# Fitting a minibinder to ribosomal protein L18e

The binder covered a mixed surface on the 50S ribosomal protein L18e from Nitrososphaerota. A largely hydrophobic strand near the target's C-terminus ran through the site, bordered by helices and loops carrying lysines, threonines and a glutamate.

Target sequence: MVNEHIVRMARDLRRMSVTHKAPIWKRVSEFALKTAISKRVINVNGIEKLTKDGDVVIFPGKVLGTGDITHNISLFCFDISKTAVSKVTNAGGRILDYKTLTNERPTGTGVILLG

Starting minibinder, 86 residues: DKKKVAEIVLEEEGFPVIYNYGEYENEEEAEEKQFEKFIEIIERLIEKGEPKLGKKLFEELEKRFKKEKYEKKIKKLKKKVEKALQ

In silico complex, binder last:
């Protein structure tokens, strides 16, 4: 059973994909609907290994706080622990919601989707 | 005219799928940026103690980038991957 908040986000992202001719938003929408079926989890140390300073990153699942992140990123994810929020922001990064992310990068240029 | 965005997909054994979306001037530029991103991620995985994941991504790199202009960097990276697996 899919959460109605997630369904609304998925619809918005699909619309943004069409509006901006940006396939990444359709892909994120697909992950959001699949997340109700399978749980995706990553810790901040996983994000540290896969990203570099200044990256704009999407993780289509939950981010947890194990390990360290030592460079700044702008992160959108579906859920995040308080510990992970602290670690990302302490490294100079940001936690974004999907509306902020799509307003800043409507075509998804340079955005890294981890998934 | 705008050109296709670059995308990296690898889904086995819990490896995060990596997408690098963007608009590029032409197909060749998009290909080159995708190649550069593969190299960057493989090298970072090796540096961070994940050489087996780096090897999997390297195998995908070899399948996707067969043009002569990539051969020198691929050969150099192959040696790095093999050394990291020792």
């Amino acid at each position: 059973m899919v959460n109605e908040h997630i369904v609304r986000m998925a619809r918005d992202l699909r619309r943004m994909s069409v509006t901006h001719k940006a396939p990444i938003w359709k892909r994120v929408s697909e992950f959001a609907l699949k997340t109700a079926i399978s749980k995706r989890v990553i810790n901040v140390n996983g994000i540290e290994k896969l990203t570099k300073d200044g990256d704009v990153v999407i993780f289509p699942g939950k981010v947890l706080g194990t390990g360290d992140i030592t460079h700044n990123i702008s992160l959108f994810c579906f859920d995040i622990s308080k510990t992970a929020v602290s670690k990302v922001t302490n490294a100079g990064g940001r936690i974004l919601d999907y509306k902020t992310l799509t307003n800043e990068r409507p075509t998804g240029t340079g955005v890294i989707l981890l998934g | 005219d705008k050109k296709k965005v670059a995308e990296i997909v690898l889904e086995e054994e819990g490896f995060p799928v990596i997408y690098n979306y963007g608009e590029y001037e032409n197909e060749e530029e998009a290909e080159e940026k995708q190649f550069e991103k593969f190299i960057e991620i493989i090298e970072r995985l090796i540096e961070k103690g994940e050489p087996k994941l780096g090897k999997k991504l390297f195998e995908e790199l070899e399948k996707r980038f067969k043009k002569e202009k990539y051969e020198k960097k691929i050969k150099k990276l192959k040696k790095k991957v093999e050394k990291a697996l020792q």

All structures and binding outcomes here came from computation, not from experiment. Each trial edited the working design, meaning the best one so far, and was compared with it.

## Trial 1: F15Y and Y19V

With F15Y and Y19V, the modelled interaction got stronger. The starting binder had no reliable placement on the target, but now its loop residue Y15 rested against target L50, while V19, in its second strand, grazed target L113. A smaller, β-branched valine may have helped that strand settle, though neither edit was tested alone. Both entered the working design.

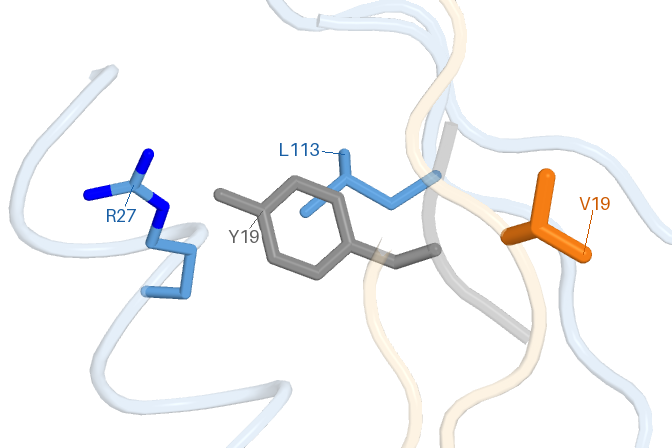
Binder edit Y19V near target R27 and L113, with the old side chain gray, the new one orange and target residues blue. The close-ups each come from a single predicted structure, whose polar contacts are dashed; a bond that most other predictions lack is treated as absent in the text.

## Trial 2: E40R and E50F

The variant carrying E40R and E50F was predicted to bind far worse and was dropped. E40, in the binder's first helix, had lain against target K52, and loop residue E50 had formed a salt bridge with target K49. Afterwards the binder could not be placed reliably. Losing two negative charges beside lysines, and adding a positive one, probably spoiled the electrostatic match.

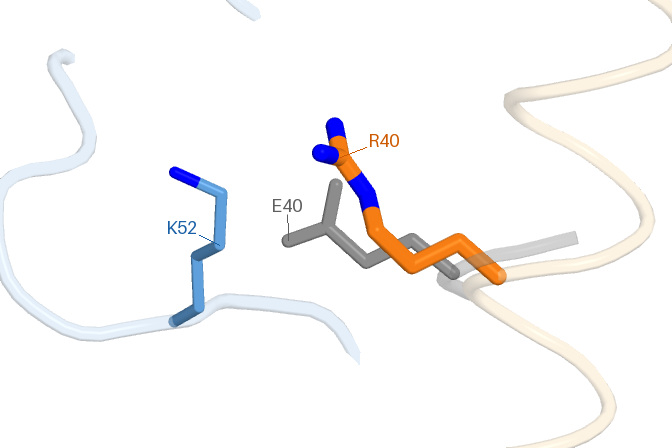
Binder edit E40R beside target K52.

## Trial 3: V9I and E40K

V9I and E40K were expected to hurt and were not kept. Binder loop residue V9 had only brushed target R27, whereas E40 had met target K52. The variant's position was uncertain. Repulsion between lysines was a plausible cause, although the larger isoleucine could have contributed.

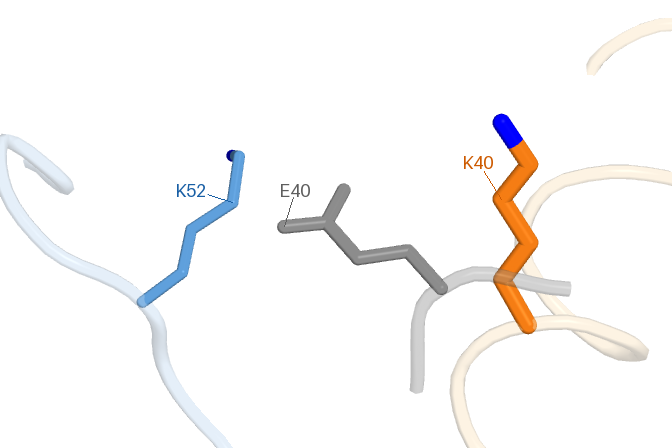
Binder edit E40K beside target K52.

## Trial 4: E50Q and E60Q

E50Q and E60Q weakened the modelled interaction, so the working design stood. E60, in the binder's second helix, had made no lasting target contact, while E50 had paired with target K49. Glutamine retained glutamate's shape without its charge, suggesting that the missing salt bridge was why no dependable complex emerged.

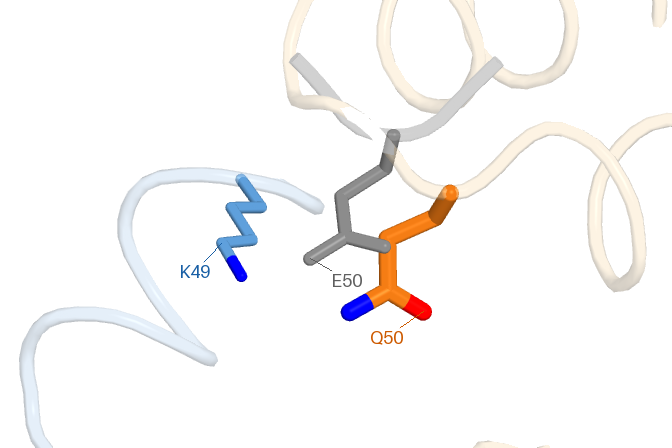
Binder edit E50Q with target K49.

## Trial 5: K37L and E50M

Predicted binding was far worse with K37L and E50M, and both were discarded. K37, in the binder's first helix, had sat near target K52, so leucine might have eased a repulsion. Methionine, however, could not replace binder E50's salt bridge to target K49. That loss may have outweighed any relief, and the binder found no clear seat.

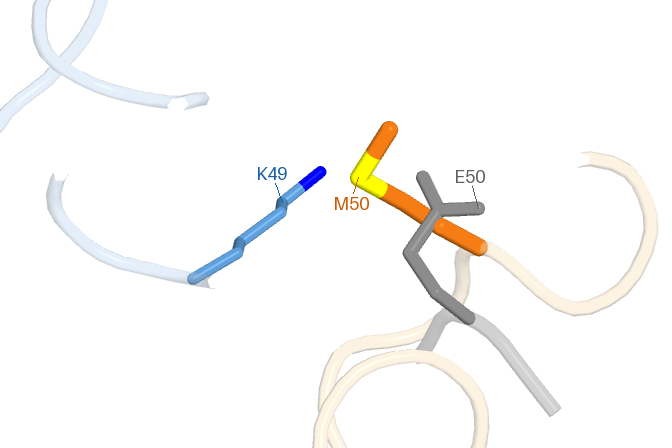
Binder edit E50M with target K49.

## Trial 6: E13Y and L45D

E13Y and L45D made the modelled interaction far weaker and were set aside. Binder loop residue E13 had lacked a regular partner, but L45, in the first helix, had leaned on target K49 and L50. No trustworthy arrangement remained, perhaps because a charged aspartate was costly to bury against leucine.

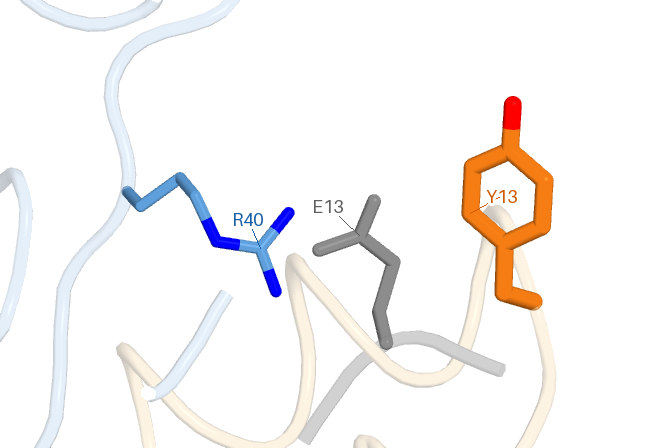
Binder edit E13Y near target R40, with the variant laid onto the earlier design's pose.

## Trial 7: E23R and I41L

E23R and I41L left predicted binding about the same and were not adopted. Binder R23 preserved its loop's backbone hydrogen bond to target T109 and reached T107, while helix residue L41 met target L50 more fully than isoleucine had. Binder Y21 also gained target R27. However, binder K3, Y15 and L45 lost target K21, L50 and K49 respectively, so gains and losses may have cancelled.

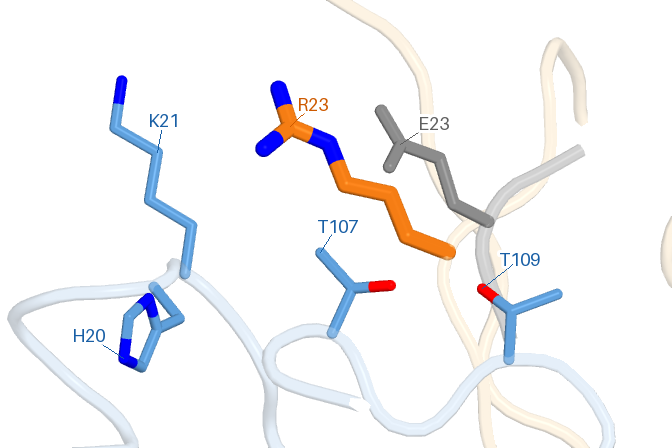
Binder edit E23R among target H20, K21, T107 and T109.

## Trial 8: K3F and E13H

K3F with E13H was expected neither to help nor to hurt, and the working design stayed. Binder K3 had hydrogen-bonded to the backbone of target H20 and touched K21. Phenylalanine did neither, suggesting those contacts were dispensable, and position 13 remained unengaged. Among other shifts, binder V17 gained a backbone hydrogen bond with target G115 as binder I18 lost one with target L113.

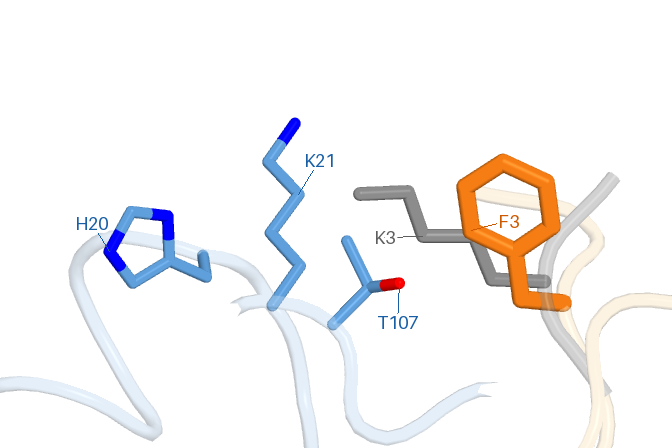
Binder edit K3F near target H20, K21 and T107.

## Trial 9: Y21H and R44K

After Y21H and R44K, the binder was predicted to bind worse, so neither was retained. Its strand residue Y21 had only skimmed target T109. Its helix residue R44 had formed a salt bridge with target E48 and hydrogen bonds to H71 and the backbones of E48 and T51. Lysine probably could not reproduce that network, but the variant's uncertain placement left either edit a possible cause.

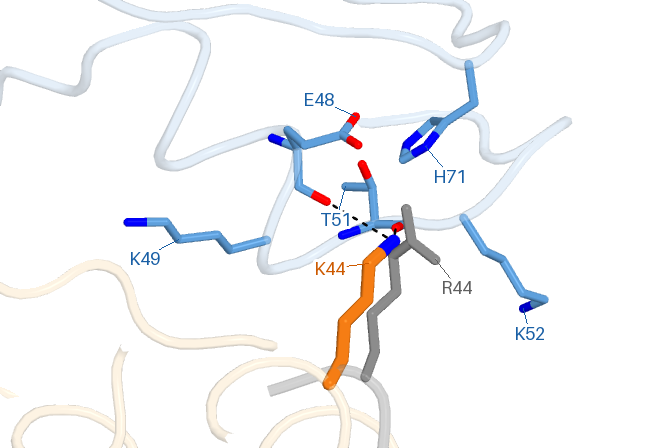
Binder edit R44K with target E48, K49, T51, K52 and H71.

## Trial 10: I18D and R44H

The modelled interaction got weaker with I18D and R44H, which were rejected. Binder strand residue I18 had nestled against target F31, L113 and G115, sharing a backbone hydrogen bond with L113. Aspartate likely suited these nonpolar neighbours poorly, and histidine lacked arginine's reach toward target E48 and T51. No convincing complex was found.

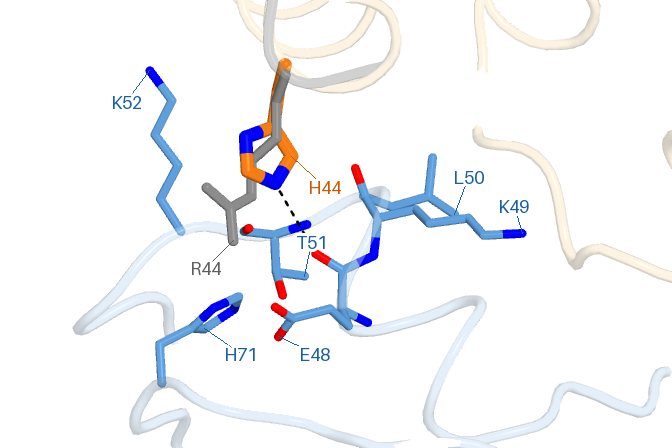
Binder edit R44H with target E48 through K52 and H71.

## Trial 11: E40S and L45F

Together, E40S and L45F were expected to hurt, leaving the working design unchanged. Binder E40 had contacted target K52, and binder L45 had covered target K49 and L50. Serine removed a negative charge near lysine while phenylalanine added bulk. The lost charge fitted the earlier results at position 40, but no reliable structure was available to confirm this reading.

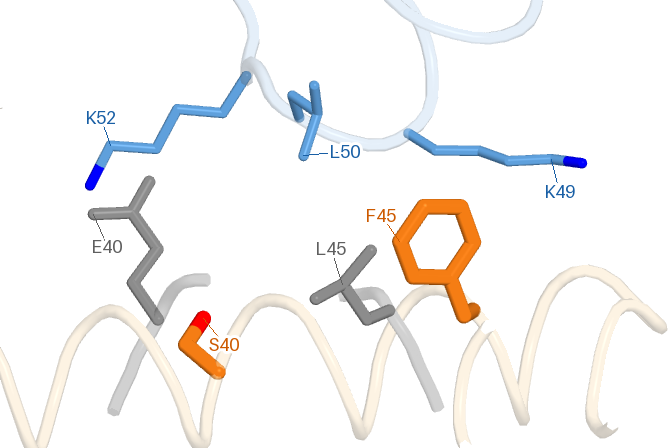
Binder edits L45F and E40S beside target K49, L50 and K52.

## Trial 12: N20Y and L45F

N20Y and L45F made the modelled interaction far stronger, and both joined the working design. In the binder's strand, N20 had hardly reached target V111, whereas Y20 lay against I112. Binder F45 kept target L50 but gave up K49. Binder P16 gained target I42, L50 and L114, while binder K3, V5 and E7 lost contacts with target K21, P23 and R27.

Better hydrophobic coverage probably outweighed those losses. Since L45F also appeared in trial 11, its accompanying edit evidently mattered, although N20Y was never tested alone.

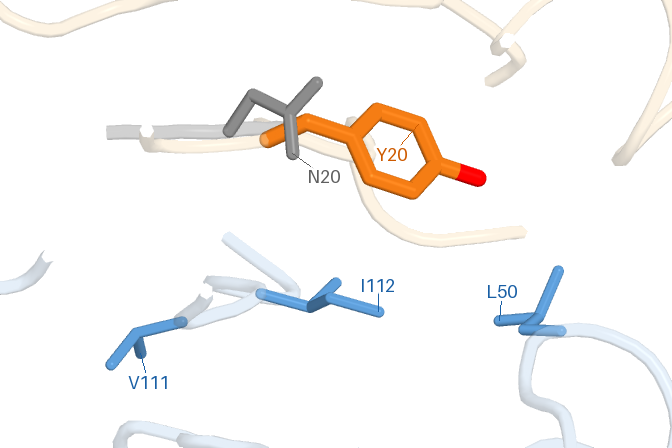
Binder edit N20Y near target L50, V111 and I112.

## Trial 13: V19Y and E23Y

A binder with V19Y and E23Y was predicted to bind far worse and went no further. Its Y19 retained the backbone hydrogen bond with target L113 and added packing against R27, F31 and L113. Its Y23 touched target T107 and T109, now bonding to T109 through backbone. Elsewhere, some contacts formed with target P23 and R27, but binder P16 lost target I42 and G115, and binder I18 lost target L50. The bulky rings may have shifted the strand from its hydrophobic seat.

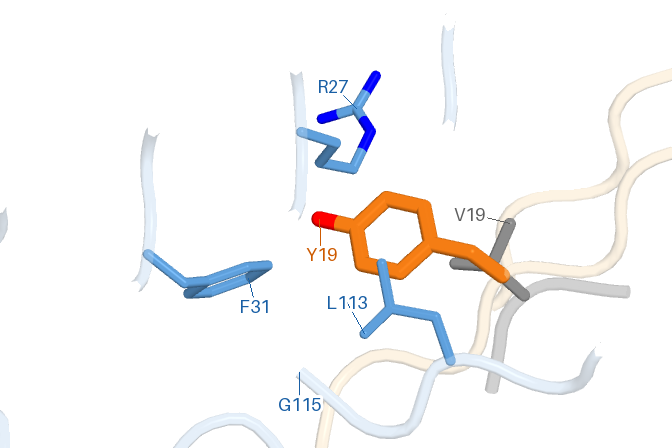
Binder edit V19Y among target R27, F31, L113 and G115.

## Trial 14: G22H and K67D

G22H and K67D were expected to hurt greatly and were abandoned. Binder loop residue G22 had lightly touched target T109 and G110. Histidine grazed only T109, and neighbouring binder E23 lost its hydrogen bond to that threonine. Binder position 67 had no persistent contact either way. The loop may have needed glycine's flexibility, but these small changes did not fully explain the drop.

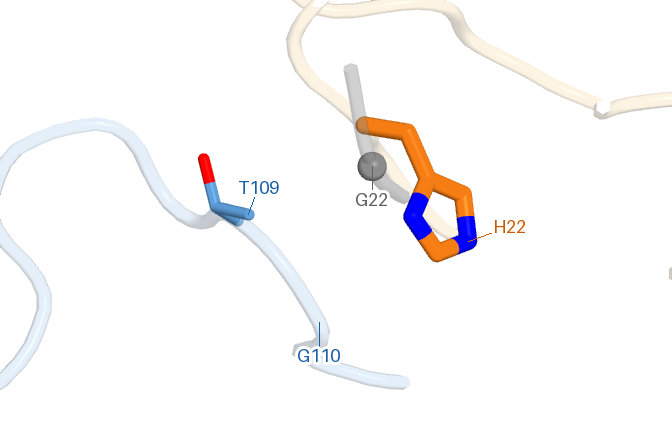
Binder edit G22H beside target T109 and G110.

## Trial 15: R44L and K63N

With R44L and K63N, the modelled interaction was essentially unchanged, and the working design remained. Binder L44 exchanged arginine's hydrogen bonds for packing against target L50 and T51, while position 63, in the second helix, stayed uninvolved. Binder K48 gained a hydrogen bond to the backbone of target E48, and binder I41 lost target L50. Arginine's network thus appeared replaceable in this design.

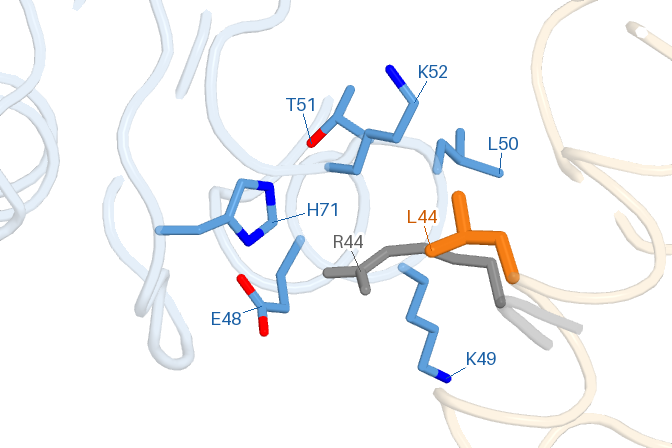
Binder edit R44L with target E48 through K52 and H71.

## Trial 16: I18L and Y20W

I18L and Y20W gave far worse predicted binding and were not carried forward. Binder I18 had fitted against target L50 and L114, and binder Y20 against target I112. Although both replacements were hydrophobic, the variant had no well-defined position, suggesting that branching, ring size or both mattered along this strand.

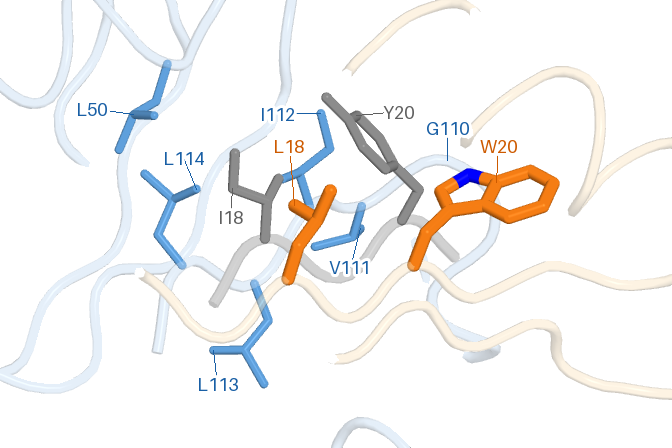
Binder edits Y20W and I18L with target L50 and G110 through L114.

## What the predictions favored

The best design overall came from trial 12. It carried F15Y, Y19V, N20Y and L45F, had a confidently modelled interface, and was predicted to bind far better than the start.

Final sequence: DKKKVAEIVLEEEGYPVIVYYGEYENEEEAEEKQFEKFIEIIERFIEKGEPKLGKKLFEELEKRFKKEKYEKKIKKLKKKVEKALQ

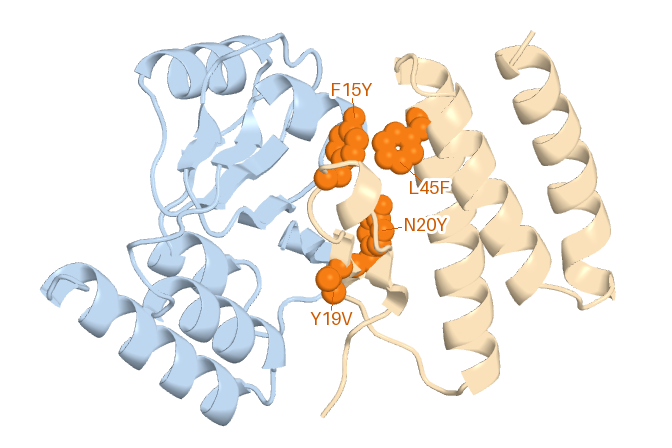
The final complex, with the target pale blue, the binder pale orange and side chains that differ from the start as orange spheres.

The predictions favored a binder strand paired with the target's C-terminal segment, through backbone hydrogen bonds from binder V17 to target G115, V19 to L113, and Y21 to G110 and V111. Hydrophobic and aromatic side chains completed the fit: binder Y15, P16, I18, I41 and F45 gathered around target L50, and binder Y20 covered target I112. Nearby, glutamates were preferred at binder positions 40 and 50, facing target K52 and K49, while binder position 44 accommodated arginine or leucine.

Because edits came in pairs, the warnings remained inferences. The predictions disfavored removing those glutamates, placing aspartate at binder positions 18 or 45, enlarging binder V19 or G22, and reshaping binder I18 and Y20 together.